# Shaping a nanobody against a cyanobacterial response regulator

Near the C-terminus of our target, a tryptophan presents its broad indole ring from a helix. The protein is a response regulator from Cyanophyceae, possibly just one domain of it, and the binder is a 116-residue nanobody. Nothing here is measured at the bench: the structures and outcomes are all computed predictions.

Target sequence: MITVLVIEDNLDFQKVLVTWLYLENFFVLTAENGAVGLQMIRTEQPDMVLCDLHMPILNGMSLLKLIRQEPKIASTFFFIMTAGCEDAAYQEAQRYRVDGWIDKSRIWERIPEIIAGRFR

Starting nanobody: EVQLVESGGGLVQAGGSLRLFCAASGFTIGDALNAWLRQAPGKRREWVALISDSGSTFYADSVKDRFTISRDNAKNTVSLQMNSLKPEDTAIYFCARAFDDRRILWGQGTQVTVSS

The two are predicted to dock like this:
Amino acid sequence: MITVLVIEDNLDFQKVLVTWLYLENFFVLTAENGAVGLQMIRTEQPDMVLCDLHMPILNGMSLLKLIRQEPKIASTFFFIMTAGCEDAAYQEAQRYRVDGWIDKSRIWERIPEIIAGRFR
Amino acid sequence: EVQLVESGGGLVQAGGSLRLFCAASGFTIGDALNAWLRQAPGKRREWVALISDSGSTFYADSVKDRFTISRDNAKNTVSLQMNSLKPEDTAIYFCARAFDDRRILWGQGTQVTVSS
Repeated sequence: MITVLVIEDNLDFQKVLVTWLYLENFFVLTAENGAVGLQMIRTEQPDMVLCDLHMPILNGMSLLKLIRQEPKIASTFFFIMTAGCEDAAYQEAQRYRVDGWIDKSRIWERIPEIIAGRFR
Repeated sequence: EVQLVESGGGLVQAGGSLRLFCAASGFTIGDALNAWLRQAPGKRREWVALISDSGSTFYADSVKDRFTISRDNAKNTVSLQMNSLKPEDTAIYFCARAFDDRRILWGQGTQVTVSS
């Protein structure tokens, strides 16, 4: 069973995404900010992380940089979700080897494609 | 005991329309997320539409712009308006409610058959 960690500070969208993932037969963990997300990545080592770009406390870009610097979790399968066009942030995320960049409006088609390509 | 009961299924010609209803008893439909899923013979059950407790709606790509999920809190129902129906929409349609503890309450399903 594939475990997905959702890191999202908008609790209404988090609930929708978690419910959708559960209906698609994924095991789902949740965090409402990057600091909680980091601790869960360390302890739970999820198969996939879906992380919002803009969050208080520890944002998605900062979280990506931190995990890539920590050897035990550096290879975490990590995706950034965004609501808009953020060319500069996208370029920086690529430098830190982000596994993907997902427009939130396309998440319902993108996640199944990603899972099929990685986990079969 | 809580229940979800679907109705409104039937036989319809391709290009036609049908409206499904999901009635809740033993709880208030608007307090949680509700979904429609469908299962065609020999296939996995697939998600169709979702309405959140705040009223936001979300759709699978295969039904986007053809199906509309809505909620009527006065009647304690969720409905699915299905327009421009295709033979590939033939399936048993299920209403589902997601609880906060991630348990899913399922209805028994209603058959929709779209003939060419």

That tryptophan is W108. Most of the site lies on another helix, running from the target's charged D12 and K15 through V16, T19, W20, Y22 and L23, with a strand carrying F27 and V28 beyond it. Numbering is sequential along each chain and follows no antibody scheme. Each round makes a substitution in the current lead, the best design so far.

## Round 1: A35R

Following A35R, the target is predicted to be bound far more weakly than by the starting design. The nanobody's A35, in CDR1, only grazes the target's L23, and with arginine there the complex cannot be modelled reliably. A long, charged side chain probably has too little room beside that leucine.

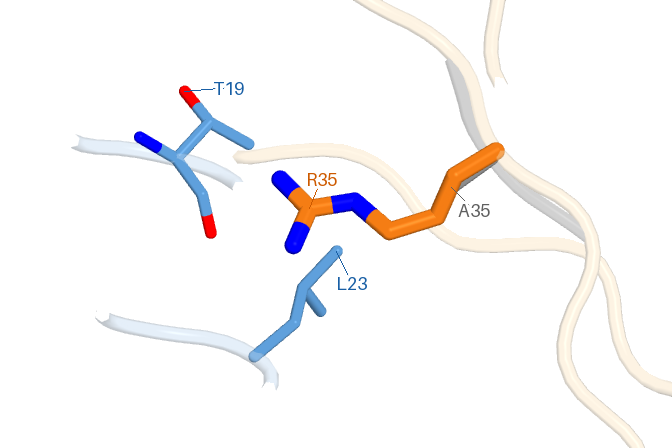
A35R laid onto the earlier design's pose near T19 and L23, with the old side chain gray, the new one orange and target residues blue, as in all the close-ups. These views use one predicted model apiece and draw its polar contacts as dashes; a bond that most other predictions lack is treated as absent in the text.

## Round 2: A98G

For A98G, predicted affinity is lower than the current lead's. The methyl group of A98, in CDR3, rests against the target's T19, whereas glycine keeps no consistent contact. The nanobody's R102 picks up the target's Y22, but that apparently cannot offset the lost packing or a looser loop.

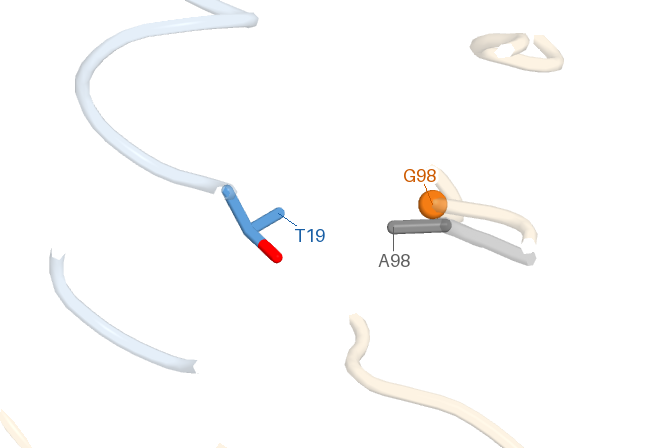
A98G beside the target's T19.

## Round 3: D53W

Against the current lead, D53W loses heavily on predicted affinity. In CDR2, D53 forms a salt bridge with the target's K15, although it also sits near the like-charged D12. Tryptophan yields no dependable binding pose, plausibly because it removes the charge pairing and adds considerable bulk.

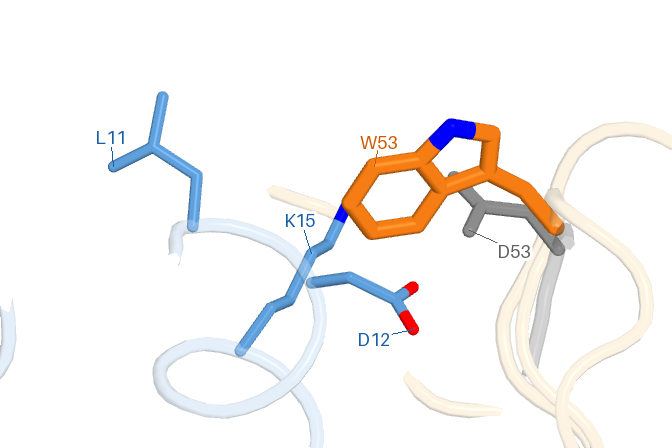
D53W with the target's L11, D12 and K15.

## Round 4: F58R

With F58R, binding is expected to be much weaker than the current lead's. The ring of F58, in CDR2, lies against the target's V16 and W108. The arginine variant has no clear placement on the target, and a charge seems a poor match for these nonpolar neighbors.

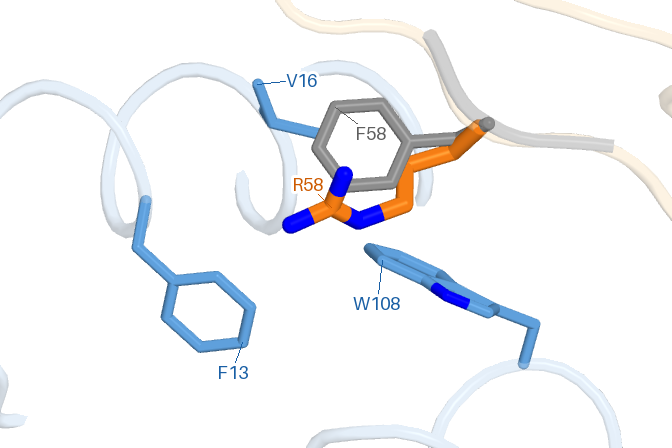
F58R with the target's F13, V16 and W108.

## Round 5: F58L

Variant F58L has far lower computed affinity than the current lead. Leucine keeps the position hydrophobic, yet the arrangement that sets F58 against the target's V16 and W108 becomes uncertain. Greasiness alone appears insufficient, and the ring's flat face may be what matters.

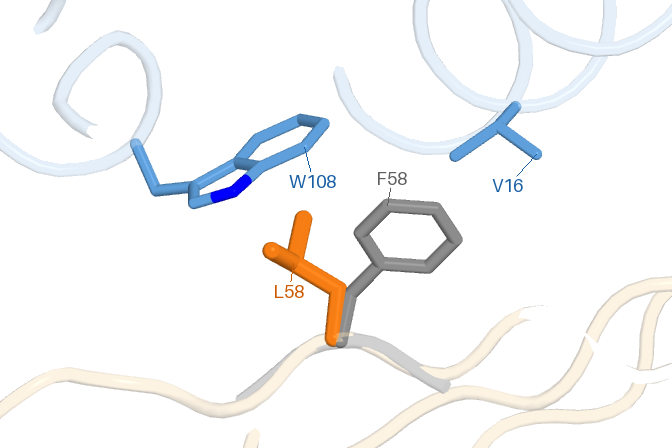
F58L laid onto the earlier design's pose, by the target's V16 and W108.

## Round 6: I104L

Compared with the current lead, I104L loses on predicted affinity. I104, in CDR3, touches the target's Y22 and L23, while leucine keeps only L23. Elsewhere, the nanobody's L50 reaches the target's W20 and its S54 hydrogen-bonds to D12. The loss despite these gains suggests that isoleucine's branching fits better than its isomer's.

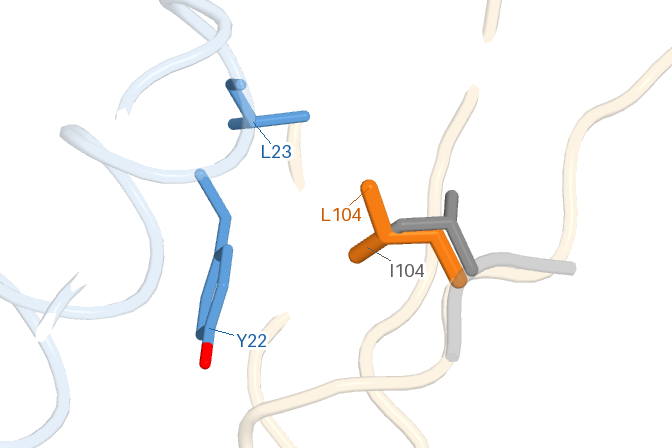
I104L next to the target's Y22 and L23.

## Round 7: L50W

After L50W, the target is predicted to be held less tightly than by the current lead. L50, in CDR2, nestles against the target's V16 and T19. Tryptophan leaves the binding mode unresolved, perhaps because indole overfills a space that suits leucine.

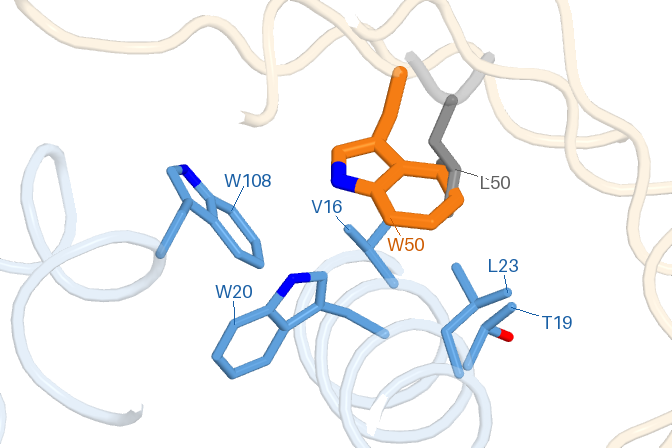
L50W among the target's V16, T19, W20, L23 and W108.

## Round 8: I104Y

For I104Y, modelled affinity falls far below the current lead's. Isoleucine's fit against the target's Y22 and L23 gives way to a complex too uncertain to interpret. A long, rigid ring is probably the wrong shape here.

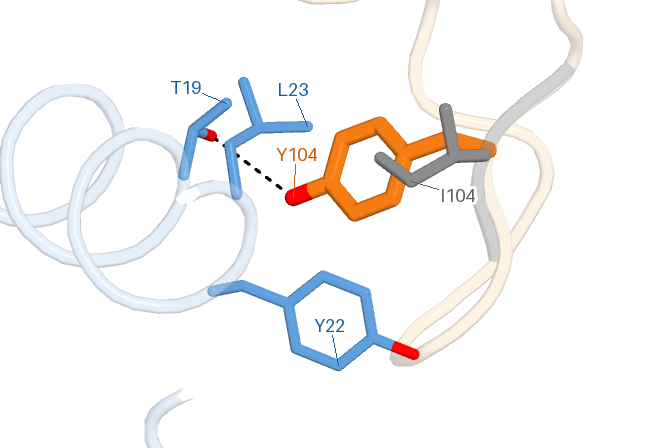
I104Y near the target's T19, Y22 and L23.

## Round 9: A98Q

Against the current lead, A98Q loses on computed affinity. Alanine offers the target's T19 a small nonpolar surface, and glutamine produces no trustworthy pose. Its amide may be hard to bury without hydrogen-bond partners.

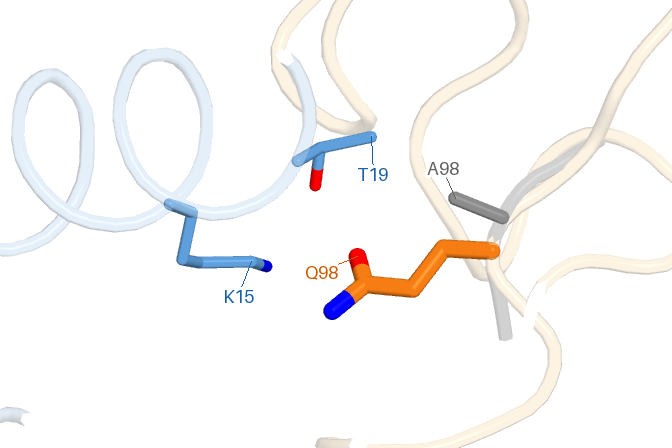
A98Q with the target's K15 and T19.

## Round 10: Y59E

Following Y59E, binding is expected to be weaker than the current lead's. This CDR2 position only brushes the target's W108, as either tyrosine or glutamate, and the nanobody's R102 gains contact with the target's Y22. These contacts do not explain the decline.

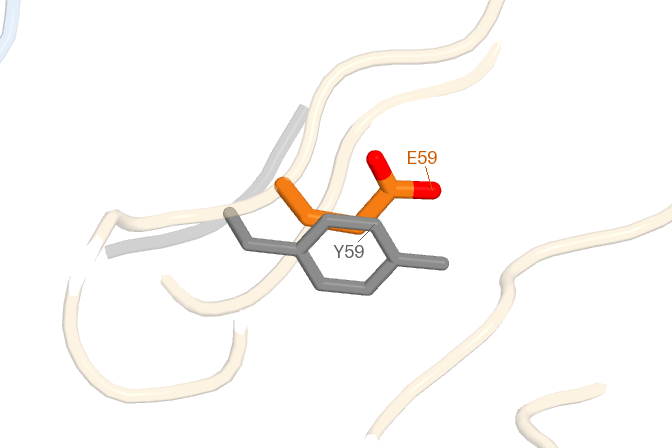
Y59E, with no target residue close enough to be drawn.

## Round 11: F58V

Variant F58V has lower predicted affinity than the current lead. No reliable pose emerges with valine, which is probably too short to span the target's V16 and W108 as phenylalanine does. The setback is smaller than with leucine, for reasons the contacts do not reveal.

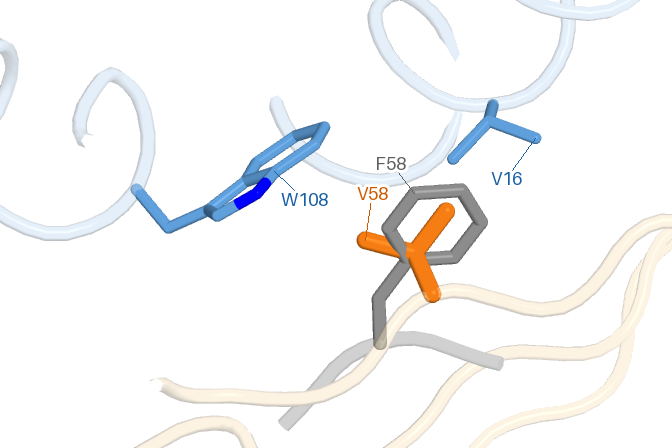
F58V facing the target's V16 and W108.

## Round 12: A98I

Against the current lead, A98I roughly ties on predicted affinity. Isoleucine keeps alanine's contact with the target's T19 and extends to L23, while the nanobody's R102 meets the target's Y22. Given the glycine and glutamine results, the position seems to prefer a nonpolar side chain, with some freedom in size. A tie does not displace the lead, so alanine stays.

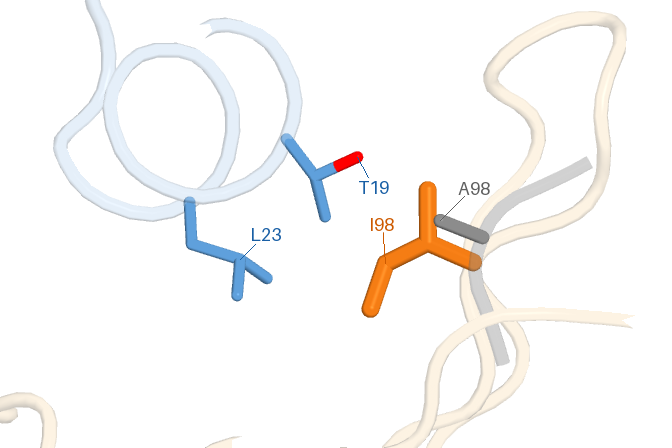
A98I with the target's T19 and L23.

## Round 13: I104R

With I104R, the target is predicted to be bound less well than by the current lead. Arginine keeps the contact with the target's L23, but trades packing against Y22 for hydrogen bonds to that residue's backbone and to N25. The pose shifts, bringing the nanobody's S54 and S56 into hydrogen bonds with the target's D12, and its R102 against F27. The new interactions apparently do not replace isoleucine's fit.

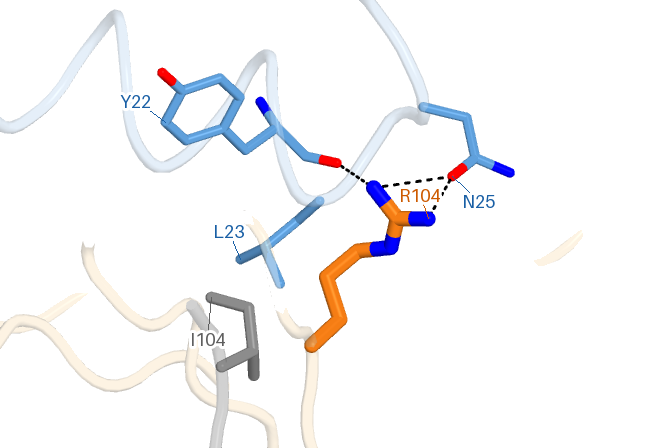
I104R with the target's Y22, L23 and N25.

## Round 14: D53E

For D53E, predicted affinity is higher than the current lead's. Glutamate keeps aspartate's salt bridge to the target's K15 and still lies near the like-charged D12. What changes is the surrounding loop: the nanobody's S52 and S54 now hydrogen-bond to D12, S54 through both side chain and backbone. The extra methylene may let the acid reach K15 while the loop settles closer to D12. D53E is carried forward.

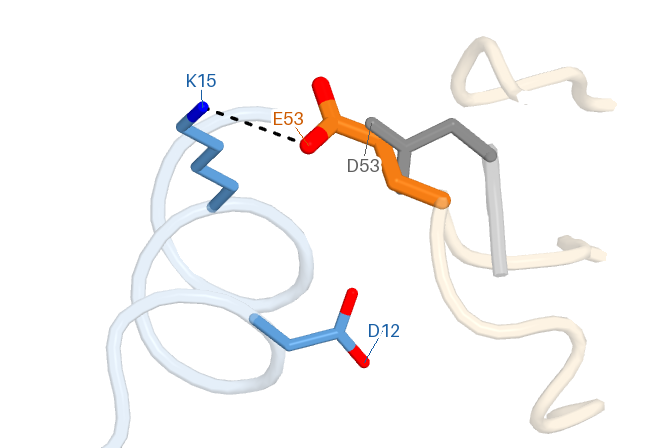
D53E beside the target's D12 and K15.

## Round 15: F58Y

Against the current lead, which now carries E53, F58Y wins on predicted affinity. Phenylalanine in this lead touches the target's F13, V16 and W108, and tyrosine does the same. Nearby, the nanobody's L50 exchanges its contact with V16 for one with W20. Keeping the ring fits the earlier results at this position, though no contact shows why the hydroxyl helps. F58Y joins the lead.

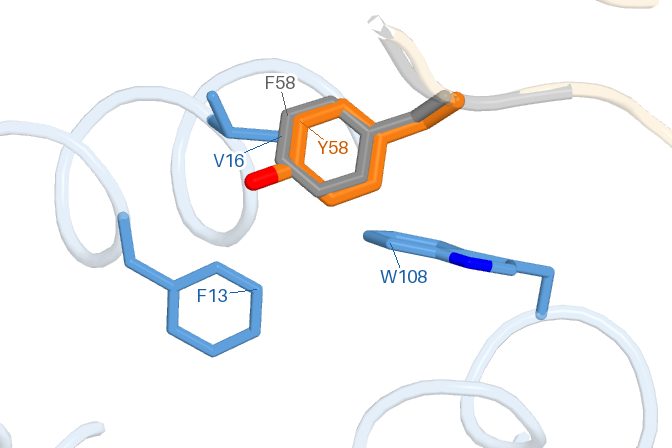
F58Y against the target's F13, V16 and W108.

## Round 16: S52P

Following S52P, binding is modelled as weaker than the current lead's. Serine, in CDR2, hydrogen-bonds to the target's D12, whereas proline leans against V16. The nanobody's E53 and S54 also lose their backbone hydrogen bonds to D12, although R102 gains the target's Y22. Proline probably disturbs the loop as well as removing a donor.

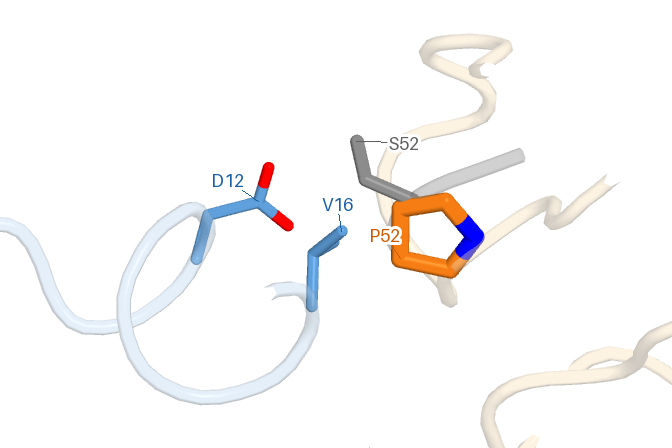
S52P with the target's D12 and V16.

## Round 17: E53Y

Variant E53Y has lower expected affinity than the current lead. Tyrosine retains glutamate's backbone hydrogen bond to the target's D12 and its packing against K15, but cannot form the salt bridge. Since the like-charge clash with D12 disappears too, pairing with K15 appears to be worth more than that repulsion costs.

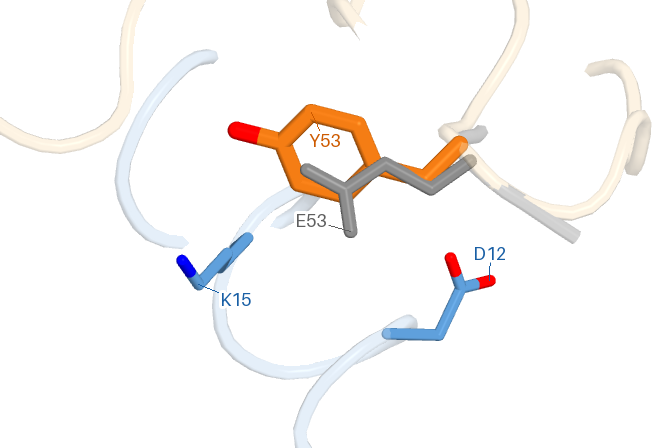
E53Y near the target's D12 and K15.

## Round 18: L33P

Against the current lead, L33P wins by a large margin on predicted affinity. In CDR1, proline touches the same target residues as leucine: K15, V16 and T19. The nanobody's L50 regains V16 and its R102 meets Y22, while its D100 loses a salt bridge to K15. These shifts hardly account for so large a gain, but proline may stiffen the loop in a useful shape or sit more snugly on the helix. L33P is kept.

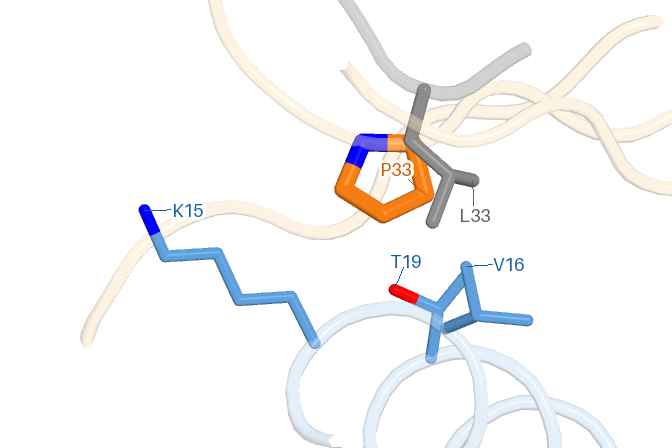
L33P against the target's K15, V16 and T19.

## The resulting design

The best design overall combines L33P, D53E and F58Y. Its predicted affinity is far better than the starting nanobody's, and its interface is modelled with confidence.

Final sequence: EVQLVESGGGLVQAGGSLRLFCAASGFTIGDAPNAWLRQAPGKRREWVALISESGSTYYADSVKDRFTISRDNAKNTVSLQMNSLKPEDTAIYFCARAFDDRRILWGQGTQVTVSS

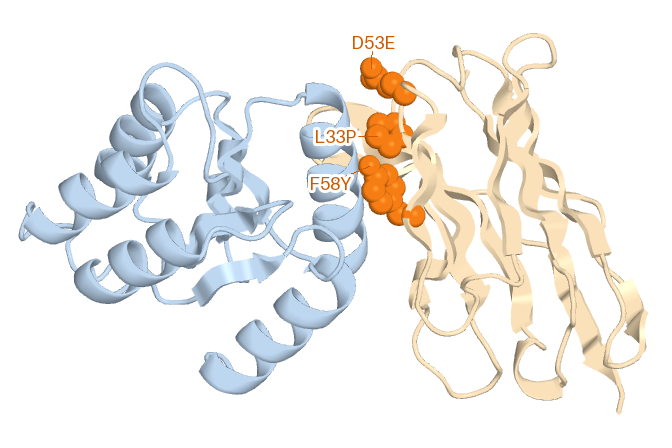
The whole final complex, with the target pale blue, the nanobody pale orange and the side chains that differ from the start as orange spheres.

## What this target wants from a binder

The predictions favor well-fitted nonpolar side chains along the target's helix. Proline does best at nanobody position 33, over K15, V16 and T19, with leucine at 50 against V16, T19 and W20. Position 58 calls for an aromatic ring, preferably tyrosine, across the target's F13, V16 and W108. Isoleucine at 104 suits Y22 and L23, and position 98 accepts alanine or isoleucine.

At the charged end, the models prefer glutamate at nanobody position 53, paired with the target's K15 and flanked by S52 and S54 donating hydrogen bonds to D12. Other contacts come from positions never varied here: the framework's L37 and W106 meet the target's L23, W47 meets W20 and W108, and CDR3's R102 lies against Y22 and F27 while hydrogen-bonding to the V28 backbone.

The predictions argue against arginine at 35, tryptophan at 50, proline at 52, aromatics at 53, glutamate at 59, and glycine or glutamine at 98. They also discourage giving up the ring at 58 or the isoleucine at 104, even for another hydrophobic residue.